# Nanobody recognition of a rice dUTPase

The target is deoxyuridine 5'-triphosphate nucleotidohydrolase from Oryza sativa subsp. japonica.

Target sequence: MATATNGNASAAAAAADSAVQEPPHKIAKVAPLLKVKKLSENAVLPSRGSALAAGYDLSSAAEVVVPARGKAMVPTDLSIAIPEGTYARVAPRSGLALKHSIDVGAGVIDADYRGPVGVILFNHSDTDFAVKPGDRIAQMIIEVIVTPEVAEVEDLDATVRGEGGFGSTGV

Starting nanobody, numbered sequentially along its chain: QVQLVETGGGLVQPGGSLRLSCTASGFDVSTFSPTWYRQAPGKQRELVAVILFASGKTNYTDSVRGRFTISRDNTKNMVYLQMNSLKPEDTAVYYCNVMLGGSWGQGTQVTVSS

Predicted structure:
Amino acid sequence: MATATNGNASAAAAAADSAVQEPPHKIAKVAPLLKVKKLSENAVLPSRGSALAAGYDLSSAAEVVVPARGKAMVPTDLSIAIPEGTYARVAPRSGLALKHSIDVGAGVIDADYRGPVGVILFNHSDTDFAVKPGDRIAQMIIEVIVTPEVAEVEDLDATVRGEGGFGSTGV
Amino acid sequence: QVQLVETGGGLVQPGGSLRLSCTASGFDVSTFSPTWYRQAPGKQRELVAVILFASGKTNYTDSVRGRFTISRDNTKNMVYLQMNSLKPEDTAVYYCNVMLGGSWGQGTQVTVSS
């Protein structure tokens, strides 16, 4: 179950992609893969709706009801391995959000998480939302990140925007 | 306070058996997919066995399928791993987890050697 409460704290293991022009270190590069294991026969592999889609559809492996004004954990019955230097973000599907008031909670999957992927759905409507096996209930986006060391400082460097934030450069 | 405590590890000869226990407190284990993981020296932590919360079905990594059995007792809020036909390759620290937070317990050492 992959949520914002994901217990895997090894996000610091982000591997930098090597842009190798130099044969001397002989590193064989393999195209990154989203490796997926189905944990049950009801699991559906993630797929993208088009070659340029950002998200991989996540499908329910079970019949679940998301109660009106409540929440439920929806199993995908998948285990995944995403490339080092990335994390997976579970995001709402716009159609479910608009038509059924379905929102996604949590949704951070660390690169070294191998447990079952679950999706927390919140239902902001007054009507129960029924999920059937195979229904697409969220999307998963694989995002490149950096995880710098944390350094405490007394002051921050100034910027053009500085403390002006919103609207400070446009008048 | 959410807590998971692993017990039952030990030294065993190849072909032997052990039963690991995971005691959960602060939450109801039946609402999550309890999972056993292991970490051998110098290797990354890997999933060993899971009980899928919605269906109750189990799944295993291939190297242990047919030898290990994950089970639970919801009335005691416990998860078990029965390990039979143990091999030296099964030597590792074993952990249980349910995805409630970032922390891992101490785990329980299993050592299979003659």

Nothing here has been assayed: the structures and all effects on binding are computed predictions.

Round 1. V50→H in CDR2, with G102→E and S103→D in CDR3, is predicted to bind far worse than the starting design, which remains the current lead. Binder V50 rests against target L39 and P116, whereas the two CDR3 residues make no lasting contact. The variant cannot be placed reliably on the target. A larger, polar ring may suit this nonpolar patch poorly, although the two added negative charges could also contribute.

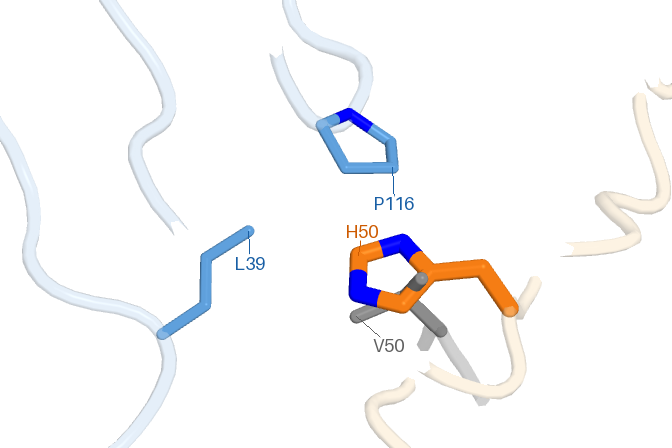
Binder V50→H beside target L39 and P116, with the old side chain gray, the new one orange and target residues blue. In every panel, a dashed line is a polar contact in that particular model; some don't hold up in repeat predictions, and the text doesn't count them.

Round 2. With F53→P, L100→M and S103→D, predicted affinity is lower, and the changes are dropped. Of the three original residues, only F53 in CDR2 steadily touches the target, at M73 and P75. No dependable binding geometry emerges for the variant. Proline removes the aromatic surface and constrains the backbone, either of which might account for the loss.

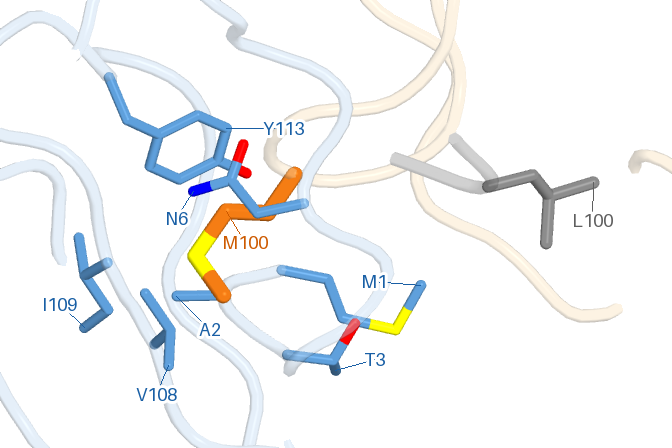
Binder L100→M, laid onto the earlier design's pose, with target residues including M1, I109 and Y113.

Round 3. The pair F32→I in CDR1 and L100→M in CDR3 is predicted to be helpful, and the variant becomes the current lead. Neither position has a persistent target contact before or after, so the contacts do not explain the gain. The result does suggest that L100→M was not the main liability in round 2.

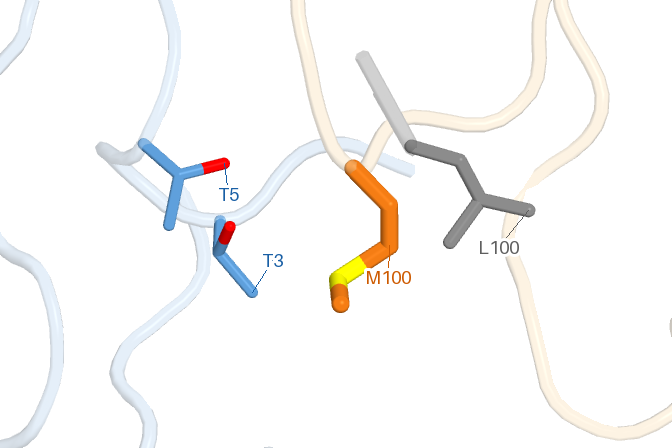
Binder L100→M with target T3 and T5.

Round 4. L52→F and K57→N, both in CDR2, are expected to reduce affinity greatly and are not kept. In the current lead, L52 lies against target L39, S40 and D77, and K57 forms a salt bridge with target E41. The variant has no trustworthy placement. Phenylalanine may crowd the space that leucine fills, and asparagine cannot supply lysine's charge, but this round does not separate the two effects.

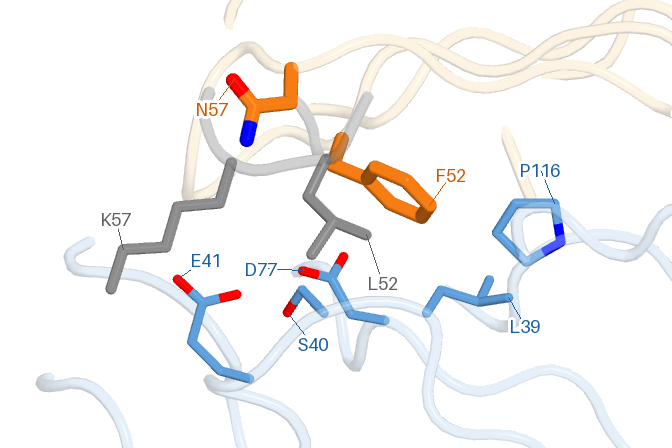
Binder L52→F and K57→N with target L39, S40, E41 and D77.

Round 5. After V50→Q and A54→G, the modelled interface deteriorates sharply, and the current lead stands. Binder V50 meets target L39 and P116, while A54 only grazes target A62 and P75; where their replacements would sit is uncertain. A second polar substitute for V50 hints that this patch prefers a hydrocarbon side chain, though glycine may also loosen CDR2.

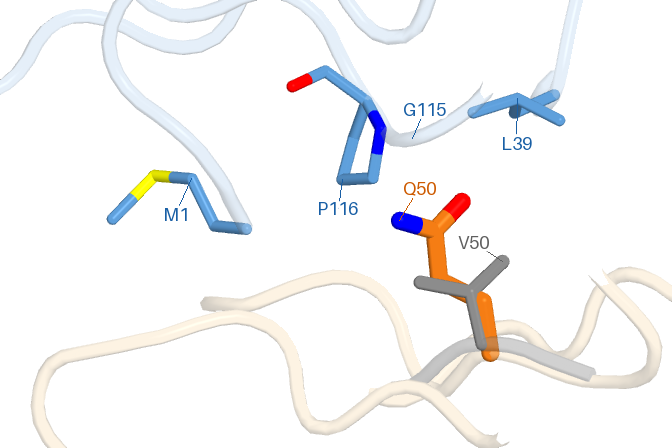
Binder V50→Q, laid onto the earlier design's pose, with target L39, G115 and P116.

Round 6. Combining L52→G with A54→G is predicted to be very harmful, and neither is retained. The changes remove the side chain that meets target L39, S40 and D77, along with the methyl group near target A62 and P75. No reliable complex results, plausibly because the loop loses contact surface while gaining flexibility.

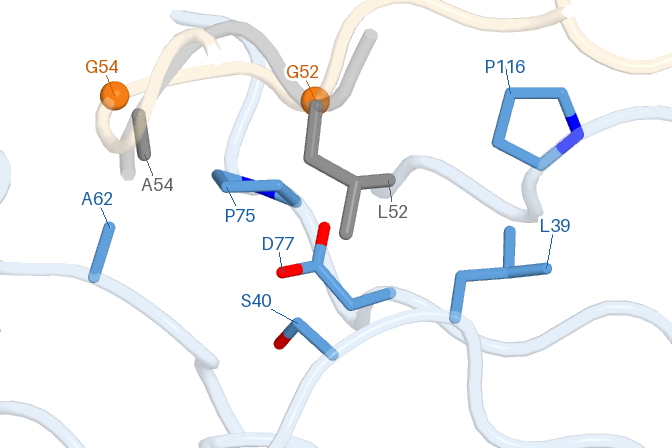
Binder L52→G and A54→G with target L39, S40, A62, P75 and D77.

Round 7. S33→A and F53→L together are predicted to be harmless, but bring no gain and are not adopted. Alanine in CDR1 brushes target P116 just as serine does. Leucine keeps the contact that F53 makes with target M73 but gives up P75, and the backbone hydrogen bond from binder Y60 to target K37 disappears. In this setting, a smaller hydrophobic residue at position 53 seems adequate.

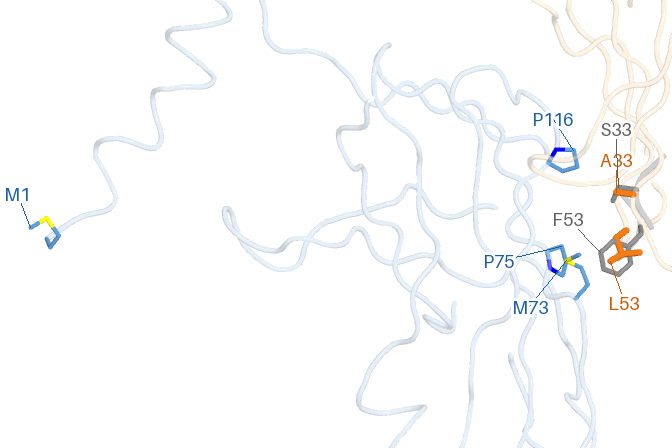
Binder S33→A and F53→L with target M73, P75 and P116.

Round 8. A variant carrying L52→W, V98→L and G102→S is predicted to bind much worse and is set aside. Binder V98 and G102 in CDR3 have no steady partner on the target, unlike L52, and the variant finds no convincing position. Tryptophan is probably too bulky for the space beside target L39, S40 and D77, although an indirect effect through CDR3 remains possible.

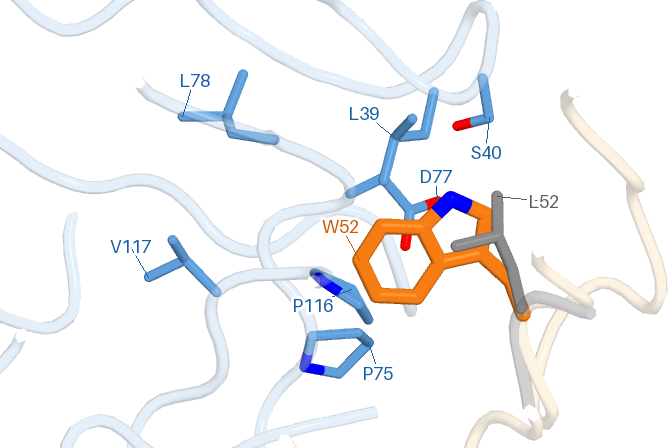
Binder L52→W, laid onto the earlier design's pose, with target L39, S40, D77 and P116.

Round 9. With A54→P, G101→T and G102→N, the modelled interface improves, and all three pass into the current lead. Proline sits firmly against target A62 and P75, which alanine scarcely reaches. Binder T101 and N102 lightly touch target M1 and A4, respectively. Meanwhile, binder V50 loses target L39, and binder F53 loses target M73 and P75. A closer fit at position 54, or stiffer loops from adding proline and replacing glycines, may outweigh those losses.

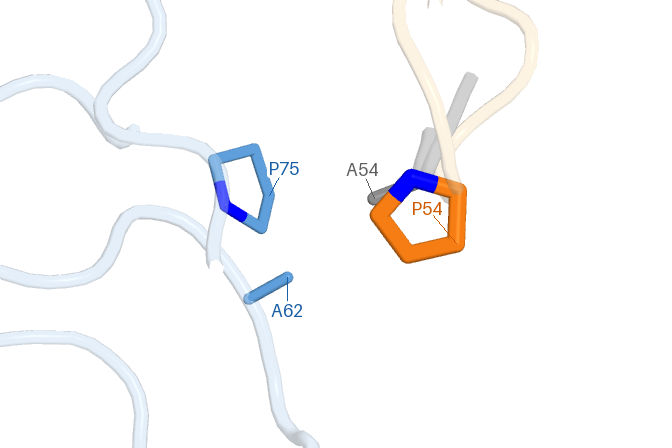
Binder A54→P with target A62 and P75.

Round 10. L52→S and T101→N give a far lower predicted affinity, leaving the current lead in place. Binder L52 now contacts target L39 and D77, whereas T101 merely skims target M1. The variant's binding mode is unresolved. Replacing leucine with a small polar group seems the likelier cause, since serine offers little nonpolar surface to target L39.

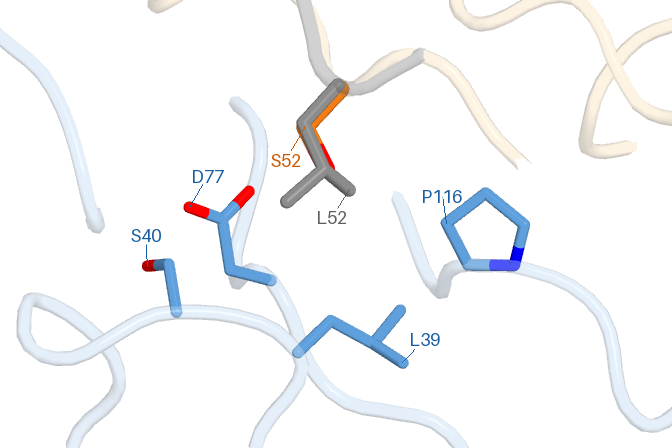
Binder L52→S, laid onto the earlier design's pose, with target L39, S40, D77 and P116.

Round 11. P34→T in CDR1 and S55→T in CDR2 are expected to enhance affinity greatly, and both join the current lead. Position 34 has no steady contact in either form, and T55 adds only a faint one with target N42. The larger differences lie elsewhere: binder S33 settles against target P116, V50 recovers target L39 and F53 recovers target P75, while framework L47 loses target G115. The pair may act indirectly, by letting neighbouring residues seat better, but neither change is tested alone.

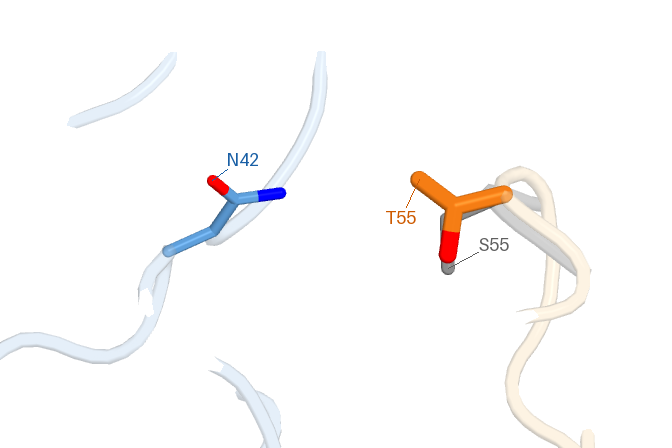
Binder S55→T with target N42.

Round 12. The set L52→Y, F53→M and M100→F is predicted to be strongly harmful and is discarded. In the current lead, M100 nestles among target M73, I109, Y113, V117 and G118 and makes a backbone hydrogen bond to Y113. Binder L52 meets target L39 and D77, and F53 covers target M73 and P75. With all three altered, no credible arrangement is found. Rigid rings may fail to fit where leucine and flexible methionine do, though the blame cannot be apportioned.

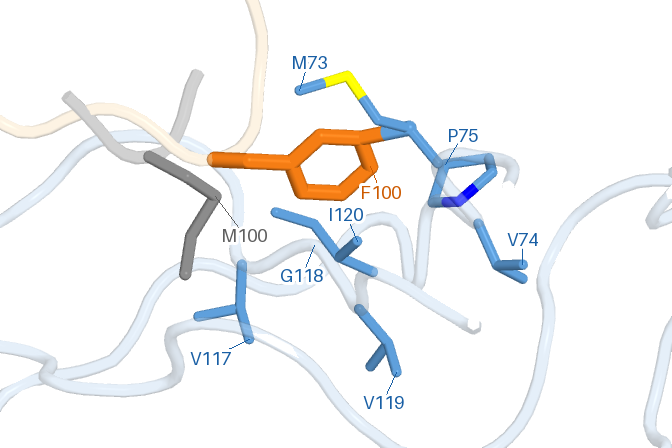
Binder M100→F with target M73, P75, V117 and G118.

Round 13. With L52→I and F53→L, the nanobody is predicted to bind far worse, so the current lead is unchanged. Isoleucine still contacts target L39 and D77, but L53 loses target M73 and only just reaches P75. Binder S33 also loses its hold on target P116. Since F53→L was tolerated in round 7, either isoleucine's branching near the backbone is unfavorable or the present interface depends more on the aromatic ring.

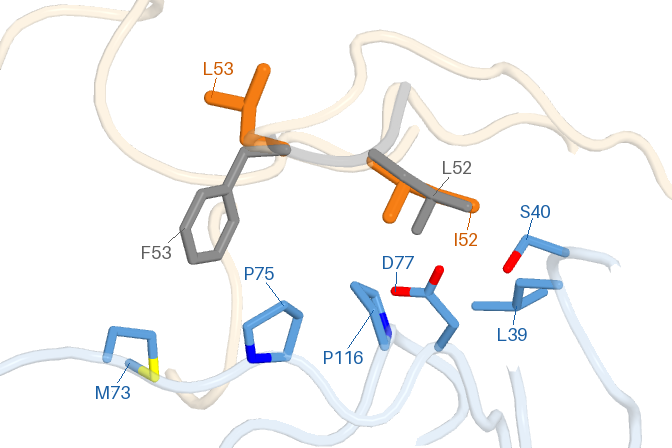
Binder L52→I and F53→L with target L39, M73, P75 and D77.

Round 14. S33→E with F53→L is expected to reduce affinity and is not carried forward. Glutamate maintains contact with target P116 but brings a negative charge close to target D77, and L53 again only grazes target P75. Binder V50, K57 and M100 lose close contact with target L39, E41 and M73, respectively, although binder L47 regains target G115. Charge repulsion and the missing ring could both contribute.

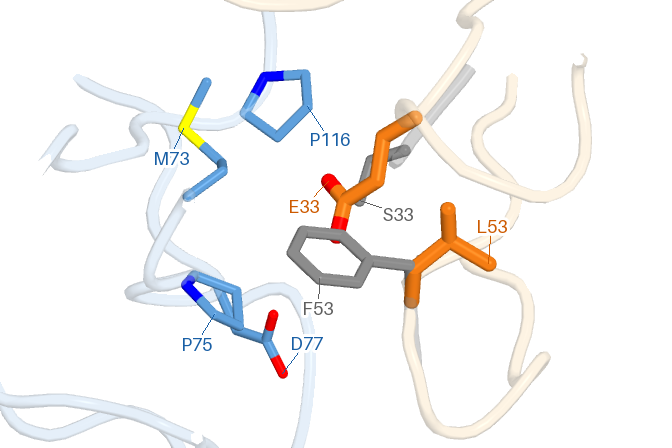
Binder S33→E and F53→L with target M73, P75, D77 and P116.

Round 15. After S33→G and K57→V, predicted affinity is about the same, and the current lead stays. Glycine gives up target P116, which binder L52 now reaches. Valine exchanges the salt bridge to target E41 for light contact with target L39 and S40. The bridge therefore appears dispensable, as exposed ion pairs often are, which points toward L52→F as the greater problem in round 4.

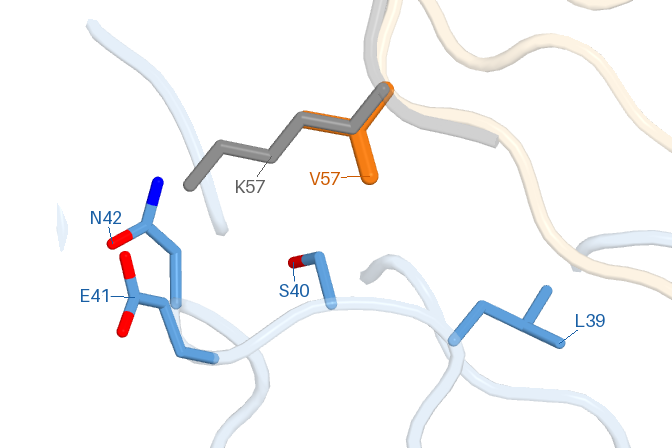
Binder K57→V with target L39, S40, E41 and N42.

Round 16. T35→I in CDR1 and T101→R in CDR3 are predicted to be harmless, without displacing the current lead. Isoleucine turns a marginal contact with target P116 into a close one, while arginine loses the light touch that T101 now has on target Y113. Binder L52 gains target P116, but S33 loses it, and M100 loses target M73. The gains and losses seem to cancel.

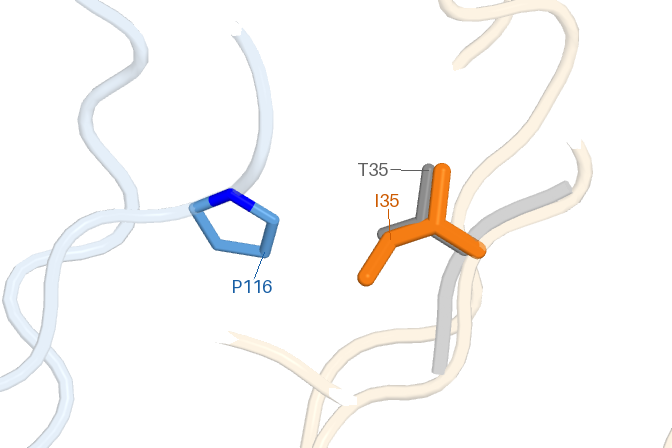
Binder T35→I with target P116.

Round 17. Under L52→F and N59→E, the modelled interface deteriorates severely, and both are rejected. Binder N59 in CDR2 hydrogen-bonds to target K37 and to the backbone of target L39, while also lying against that leucine. The variant cannot be positioned with confidence. Glutamate might attract the lysine, but it is longer than asparagine and lacks its side-chain hydrogen-bond donor. Its effect remains uncertain, because phenylalanine beside target L39 and D77 could explain the result alone.

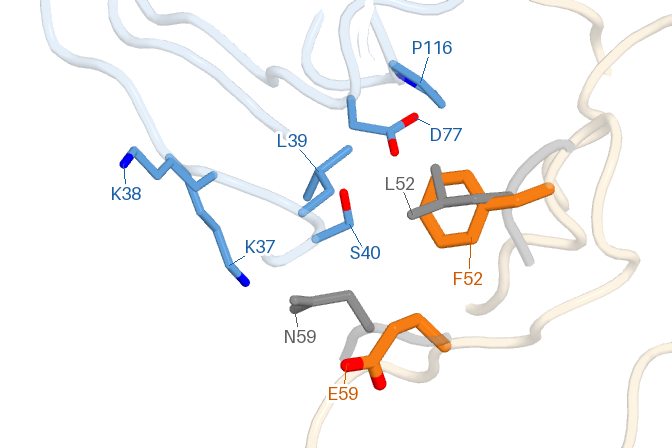
Binder L52→F and N59→E with target K37, L39, S40 and D77.

The best design overall is the one from round 11, which is predicted to bind far better than the start and has a confidently modelled interface. It carries F32→I, P34→T, A54→P, S55→T, L100→M, G101→T and G102→N.

Final sequence: QVQLVETGGGLVQPGGSLRLSCTASGFDVSTISTTWYRQAPGKQRELVAVILFPTGKTNYTDSVRGRFTISRDNTKNMVYLQMNSLKPEDTAVYYCNVMMTNSWGQGTQVTVSS

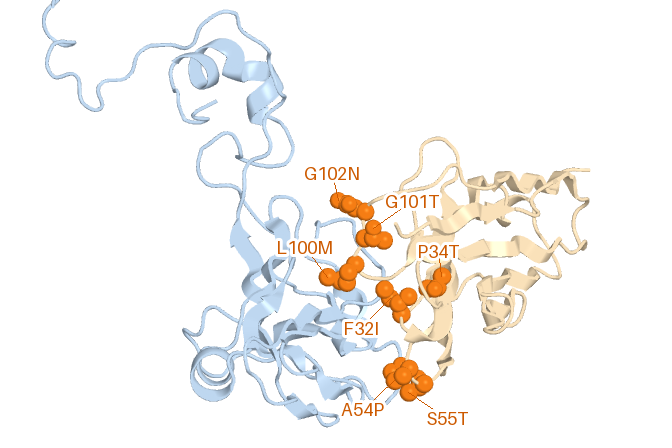
The final complex, with the target pale blue, the binder pale orange and side chains that differ from the start as orange spheres.

The predictions favor a binder that brings closely fitted nonpolar side chains to this site, chiefly from CDR2. That means a compact V50 against target L39 and P116, L52 against target L39 and D77, an aromatic F53 over target M73 and P75, and P54 beside target A62. In CDR3, M99 meets target M73 and P116, and flexible M100 reaches the patch around target I109, Y113 and V117. Binder N59 and the Y60 backbone add hydrogen bonds to target K37, whereas the salt bridge from binder K57 to target E41 appears optional. The favored combinations also include I32, T34 and T55, which make little or no contact and may help through loop shape.

Above all, the predictions favor keeping leucine at binder position 52: every variant with a larger, smaller or differently branched residue there is predicted to bind far worse, although each carries other changes too. With the same caution, they argue against polar residues at binder position 50, proline at 53, glycine at 54, and an acidic residue at 33, where small neutral side chains are tolerated near target D77.